A phenylalanine sits on a strand at this binding site, a greasy ring on a surface rich in aspartate and glutamate. The target is a prevent-host-death protein from Propionibacteriales, and the binder is a nanobody.

Target sequence: MTNGTLSYDSVAEARANFKDLSVAASEGRPARYMREGKSVAVVDLDRLVRTVALLHPAKAEVFHEDDAVGLAIPELGLAVEGDTLDDAVVDMVEALRDYAQDWVDHLRTASNHSDNWGVVQIIEGSDDAYLTKWILGQVS

Starting nanobody: QVQLQESGGGLVQPGGSLRLSCAASGTIFKYLLIGWYRQAPGKERELVASIAYKDRTNYAESVEGRFTISRDNVKNTLYLQMNSLKPEDTAMYYCRDIVRNSWGQGTQVTVSS

In silico complex, binder last:
Amino acid sequence: MTNGTLSYDSVAEARANFKDLSVAASEGRPARYMREGKSVAVVDLDRLVRTVALLHPAKAEVFHEDDAVGLAIPELGLAVEGDTLDDAVVDMVEALRDYAQDWVDHLRTASNHSDNWGVVQIIEGSDDAYLTKWILGQVS
Amino acid sequence: QVQLQESGGGLVQPGGSLRLSCAASGTIFKYLLIGWYRQAPGKERELVASIAYKDRTNYAESVEGRFTISRDNVKNTLYLQMNSLKPEDTAMYYCRDIVRNSWGQGTQVTVSS
């Protein structure tokens, strides 16, 4: 076992050394184990979300109708309207959380949705404040 | 792609009613911003009504109180209930996925005595 990189060959070894995996992940060190012939990484959630958010911007579009402000994320097929942009953003946060729940429940195996796993990591791993920044293109 | 097909247009006398339907395929309907537009002869296409996430609706002033937009997320169908029809409502009516800018082919509504 190296101090910089942790790699366990089985679930049983990973379980026995779970603290070491968690510490490595929290420090940003590579940490992984094998399960059924596949590598599974243990990663700090905030680092994961920040990285994925930079790679997958929302590309949200604002549009105006008469008395309403619309907000859309076309790649996900999500759209909302509100009386102001702030209202629309609140509704978009809610729509994103509904989408992530739908994805976990049944969309993850659909061919036109399975590739959205990264966006779901952003949604599930973010509080409303961070998700708002992501919607508005203000993450860094 | 979203595919949209309207139905339910026809000829009606002033004061009458019609119900338009728009069947949608290829999308998760509950997340759409979708609406009805109309185009009268010699006029530009205009929004009649739209419905968004959590059934937030928006209506043109000329139809508010007379028309009702609704949808069935299980059947992926958008509706427009048109009551108290006036000759000014005569137009080709289209449904549209507003964000993706996908249009149906239209259904004609004609209001004349």

Every structure and outcome here is a computed prediction, untested in the lab. Residues are numbered sequentially along each chain, not by an antibody scheme.

At the start, the nanobody's Leu33 and Val99 rest against that ring, target Phe63. Binder Tyr31 and Tyr53 reach between a strand and a helix, while Lys30, Lys54 and Arg56 pair with acidic side chains. Each mutant is made from, and compared with, the best design so far.

## Tyr53Leu

Tyr53Leu, in CDR2, is predicted to bind far more weakly. The tyrosine lies against target Val80, Glu94 and Ala95 and hydrogen-bonds to Asp98. Leucine has neither ring nor hydroxyl, and the mutant cannot be placed reliably enough to describe new contacts.

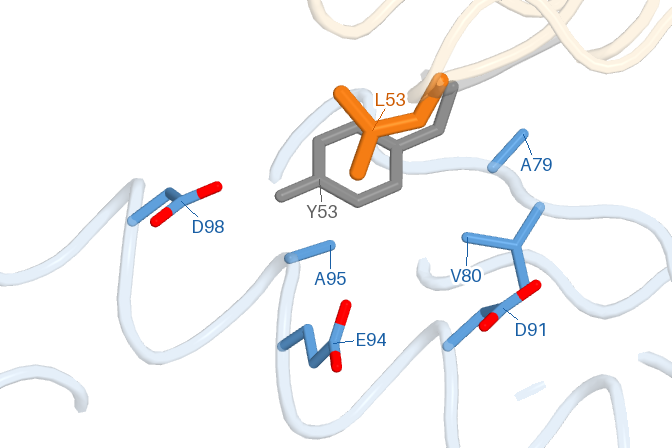
Tyr53Leu near target Val80, Glu94, Ala95 and Asp98, with the old side chain gray, the new one orange and target residues blue. Here and below, any dashes link polar atoms that lie close in one sampled model; the text follows the consensus of the predictions, so the two can differ.

## Leu32Ile/Leu33Phe

The CDR1 pair Leu32Ile/Leu33Phe comes out behind in the prediction. Position 32 only grazes target Gly77 either way. Phe33 keeps leucine's contacts with target Phe63 and Glu81 and adds Glu65, but binder Ala52 loses Glu81. The larger ring may crowd this spot, though the two mutations cannot be judged separately.

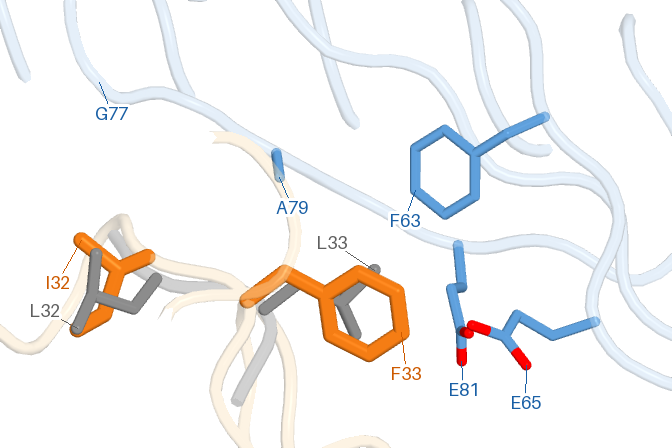
Leu32Ile/Leu33Phe with target Phe63, Glu65, Gly77 and Glu81.

## Leu32Ala

With Leu32Ala, predicted binding is improved, and the mutation is carried forward. Alanine brushes target Gly77, as leucine does, and also Ala79. Elsewhere, binder Lys54 gains a salt bridge to target Asp91, and binder Arg100 a hydrogen bond to the backbone of Pro74. A smaller side chain may let the surrounding loops settle better.

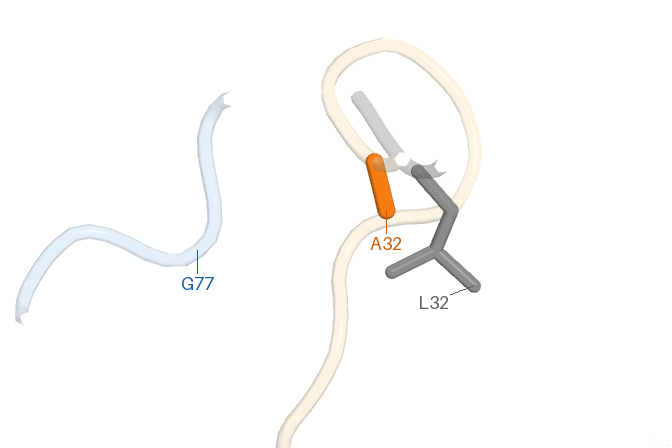
Leu32Ala beside target Gly77.

## Arg56Leu

Arg56Leu, in CDR2, lowers predicted affinity. Arginine lies along target Glu81 and Gly82 and forms salt bridges with Glu81 and Asp83. Leucine hardly reaches Glu81, and binder Asn58 loses its hydrogen bond to that residue. This acidic patch appears to favor a positive charge.

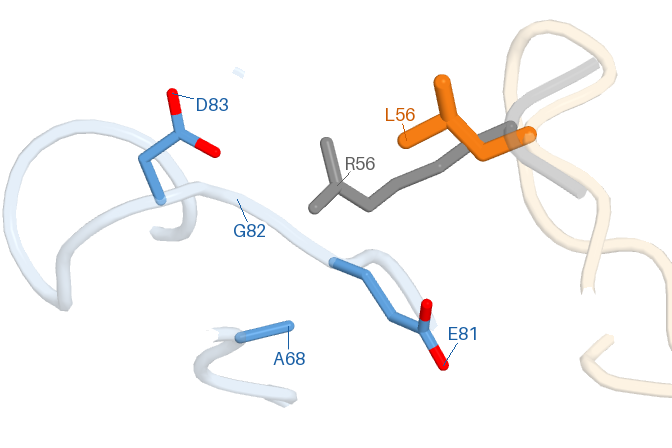
Arg56Leu with target Glu81, Gly82 and Asp83.

## Arg100Ile

In CDR3, Arg100Ile leaves predicted binding essentially unchanged. Arginine hydrogen-bonds to the backbone of target Pro74 and Glu75 and leans on Gly77, whereas isoleucine merely skims Gly77. Those bonds seem to add little, perhaps because water can replace them. Arginine stays.

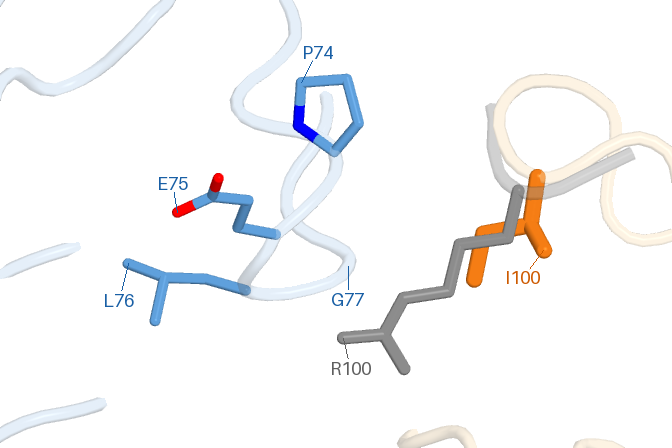
Arg100Ile near target Pro74, Glu75 and Gly77.

## Tyr53Ile

Tyr53Ile falls far behind in the prediction. In place of tyrosine's fit against target Val80, Glu94, Ala95 and Asp98, there is no dependable binding arrangement. As with leucine, a branched hydrocarbon seems a poor substitute for the flat ring.

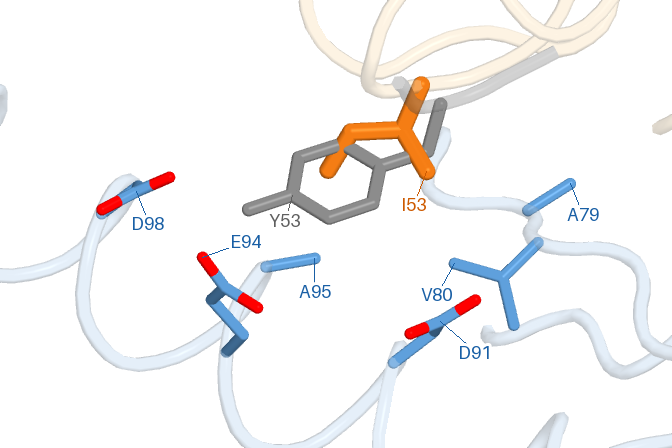
Tyr53Ile with target Val80, Glu94, Ala95 and Asp98.

## Tyr31Thr

Predicted binding is reduced by Tyr31Thr, in CDR1. The tyrosine nestles against target Leu78, Asp98 and Tyr99, hydrogen-bonding to Asp102 and to the backbone of Asp98 and Tyr99. Threonine keeps Leu78 and a backbone-to-backbone bond with target Ala79, and picks up Ala95, but seems too short for the rest. Binder Lys30 gains contact with Asp98, while binder Asn58 loses its bond to Glu81.

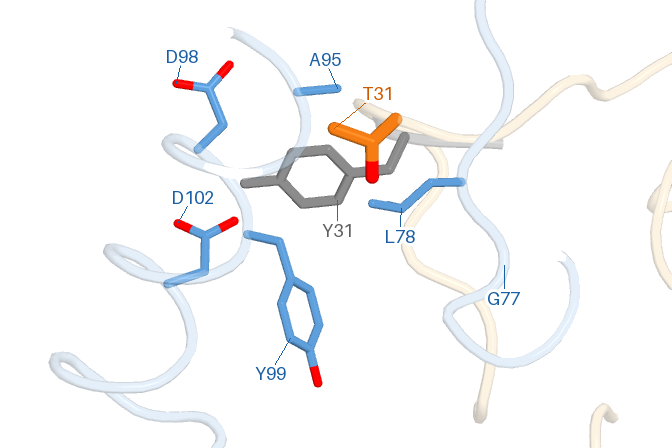
Tyr31Thr among target Leu78, Ala95, Asp98, Tyr99 and Asp102.

## Tyr31Gln

For Tyr31Gln, predicted affinity is much lower. Glutamine retains target Leu78, Tyr99 and the Ala79 backbone bond, and bonds to the backbone of Ala95, but gives up tyrosine's other contacts. A flexible amide probably fills the ring's space poorly, although the contacts don't explain why it fares worse than threonine.

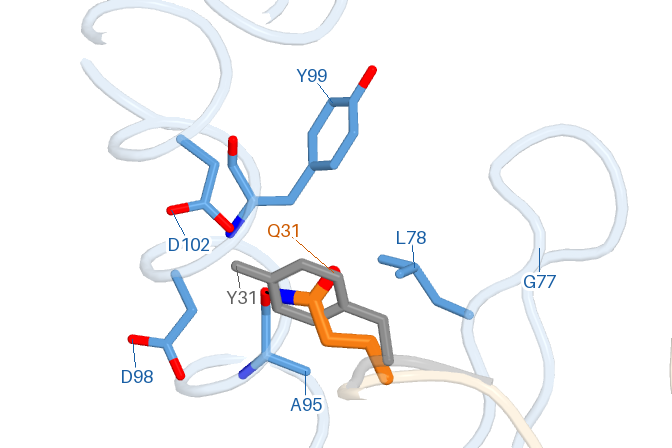
Tyr31Gln among target Leu78, Ala95, Asp98 and Tyr99.

## Tyr53His

The Tyr53His mutant is predicted to bind more weakly. Histidine preserves the packing against target Val80, Glu94 and Ala95 but not the hydrogen bond to Asp98, and binder Tyr31 loses its bond to the backbone of target Tyr99. The setback is milder than with leucine or isoleucine, suggesting that a flat ring helps.

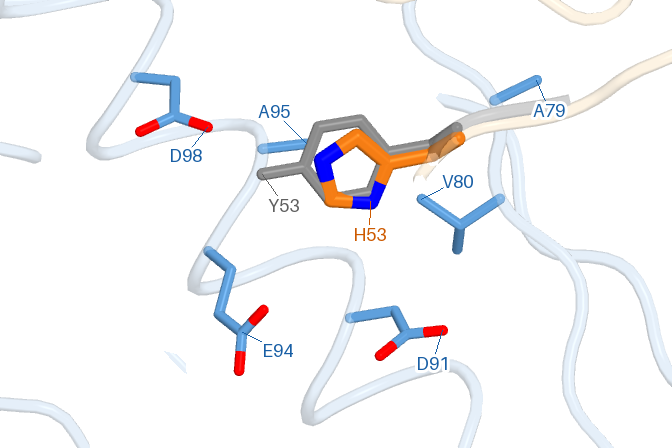
Tyr53His beside target Val80, Glu94, Ala95 and Asp98.

## Ile28Trp

Ile28Trp, in CDR1, reduces predicted binding. Isoleucine touches both Leu107 and His113 in a target loop, but tryptophan holds only Leu107. Its bulk apparently fits the loop less well.

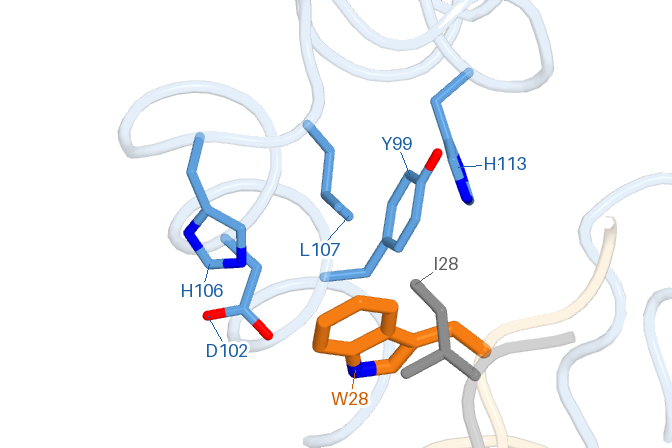
Ile28Trp near target Leu107 and His113.

## Gly26Tyr

Gly26Tyr comes out about level in the prediction and is not kept. This CDR1 position goes from grazing target Asn112 to resting against it, while binder Tyr31 loses its bond to the backbone of target Tyr99. The gain and loss may cancel, or both may be minor.

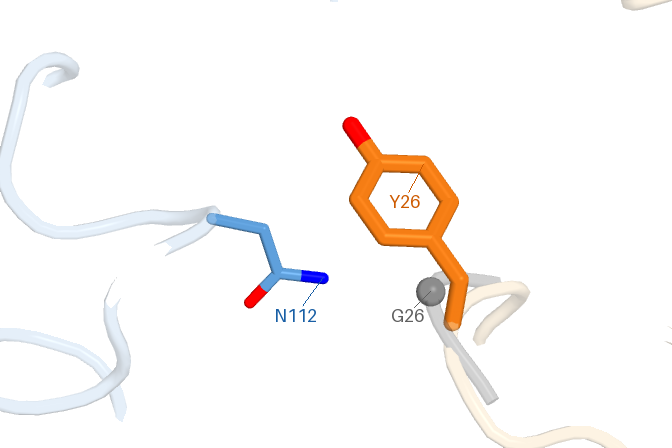
Gly26Tyr beside target Asn112.

## Leu33Asp

Predicted affinity drops sharply with Leu33Asp. Leucine's hydrophobic contact with target Phe63 gives way to a negative charge close to target Glu81, and binder Tyr53 loses its packing against Glu94. Charge repulsion and the lost greasy contact probably both contribute.

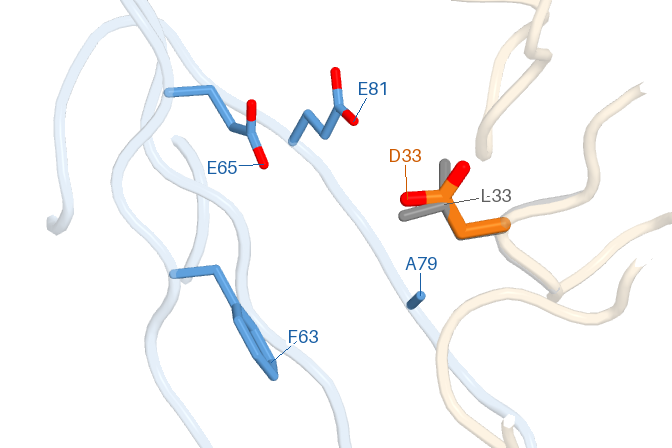
Leu33Asp with target Phe63, Glu65 and Glu81.

## Ile34Met

Ile34Met makes no appreciable difference to predicted binding. Neither side chain at this CDR1 position keeps a lasting contact with the target, and isoleucine is retained.

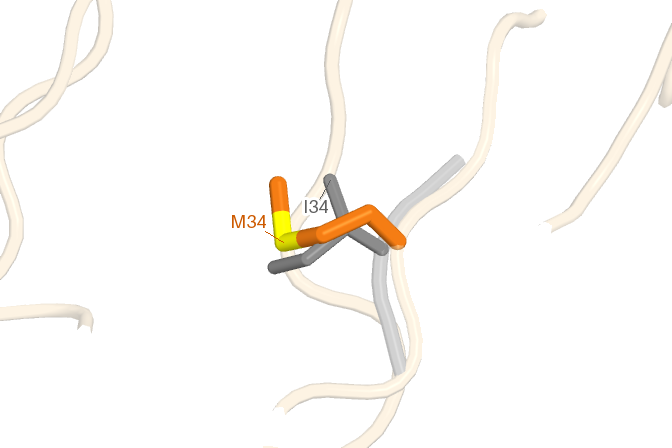
Ile34Met, with no target residue near enough to draw.

## Tyr31Phe/Asn58Arg

Tyr31Phe/Asn58Arg is predicted to bind more tightly, and both mutations join Leu32Ala in the best design so far. Phenylalanine gives up tyrosine's side-chain hydrogen bonds but keeps the packing against target Leu78, Asp98 and Tyr99, along with the Ala79 backbone bond.

In CDR2, position 58 trades a hydrogen bond to target Glu81 for contact with Glu65 and salt bridges to Asp66 and Asp67. Binder Lys30 also gains a salt bridge to Asp98. Better charge pairing is a plausible explanation, but neither mutation is tried alone, so neither can take the credit.

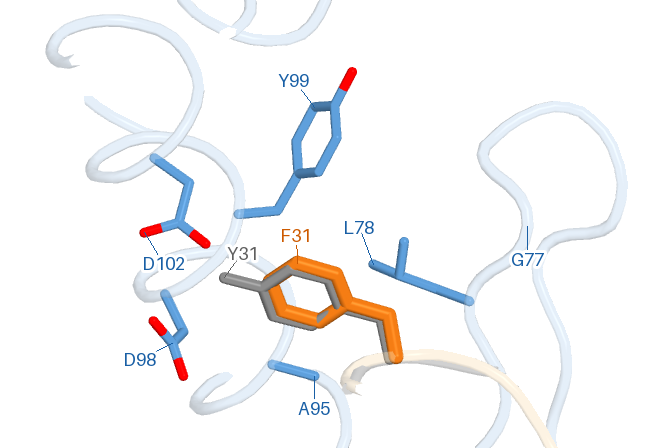
Tyr31Phe among target Leu78, Asp98, Tyr99 and Asp102.

## Tyr53Lys

Tyr53Lys greatly reduces predicted binding. Lysine keeps target Ala95 and forms a salt bridge with Asp98, but loses the packing against Val80 and Glu94. Binder Lys30 meanwhile loses its own bridge to Asp98, so the mutant seems to sacrifice the ring just to swap one ion pair for another.

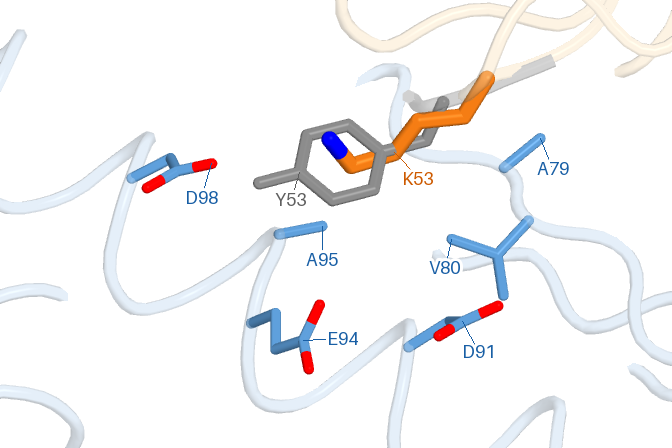
Tyr53Lys near target Val80, Glu94, Ala95 and Asp98.

## Phe29Val

Phe29Val comes out ahead in the prediction and is carried forward. Neither residue at this CDR1 position touches the target consistently, and binder Ala52 loses its contact with target Glu81. The contacts don't explain the gain, though an effect on loop shape is possible.

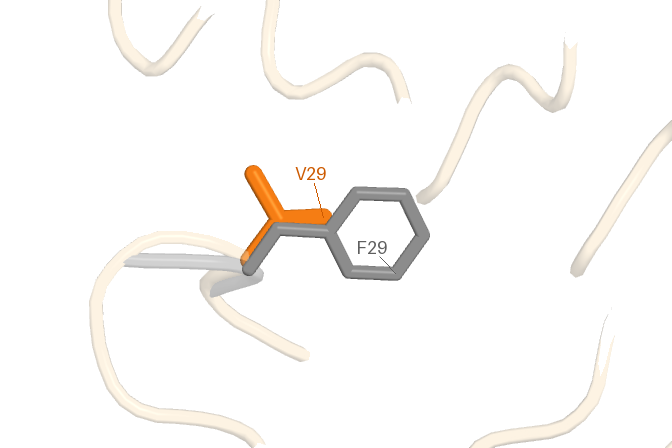
Phe29Val, with no target residue close enough to show.

## Tyr53His in a new background

Tried on the updated design, Tyr53His again lowers predicted affinity. This time histidine keeps the hydrogen bond to target Asp98 as well as the packing against Val80, Glu94 and Ala95, but binder Lys30 loses its salt bridge to Asp98. Since histidine trails with or without the hydrogen bond, tyrosine's larger ring may matter in itself.

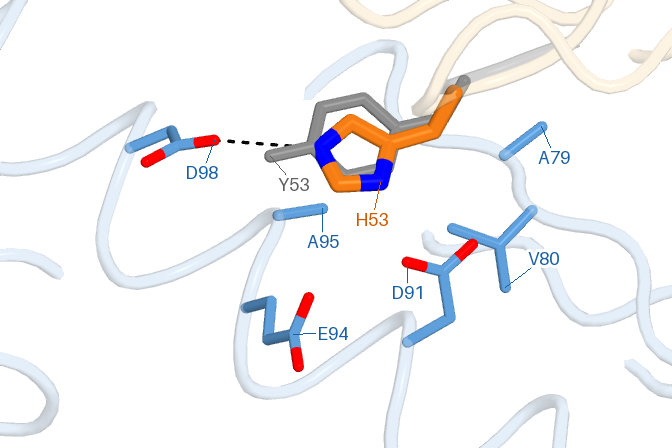
Tyr53His with target Val80, Glu94, Ala95 and Asp98.

## The resulting design

The best design overall carries Phe29Val/Tyr31Phe/Leu32Ala/Asn58Arg. It is predicted to bind far more tightly than the starting nanobody, and its interface is modelled with confidence.

Final sequence: QVQLQESGGGLVQPGGSLRLSCAASGTIVKFALIGWYRQAPGKERELVASIAYKDRTRYAESVEGRFTISRDNVKNTLYLQMNSLKPEDTAMYYCRDIVRNSWGQGTQVTVSS

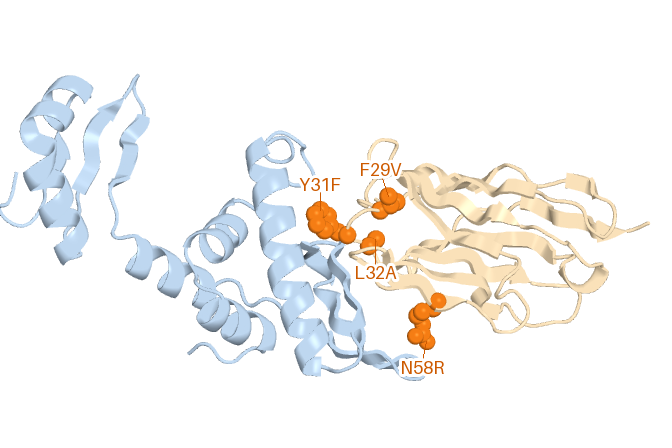
The final complex, with the target pale blue, the binder pale orange and side chains that differ from the start as orange spheres.

## What this target wants

The predictions favor aromatic rings at binder positions 31 and 53, set against the target's strand and helix. Tyrosine beats every replacement tried at 53. At 31, tyrosine serves, as does phenylalanine when paired with Arg58. Medium-sized hydrophobic side chains suit the flanking contacts, with Leu33 on target Phe63 and Ile28 on Leu107 and His113. Binder Val99 also covers Phe63 but is never varied.

Around this core, the predictions favor positive charges facing the target's acids. The evidence is most direct for Arg56, while Lys30, Lys54 and Arg58 also form modelled salt bridges. Smaller side chains do better at 29 and 32, despite making little or no contact.

The changes to avoid are non-aromatic residues at 31 or 53, even a positively charged one at 53, along with a negative charge at 33, tryptophan's bulk at 28 and loss of the charge at 56.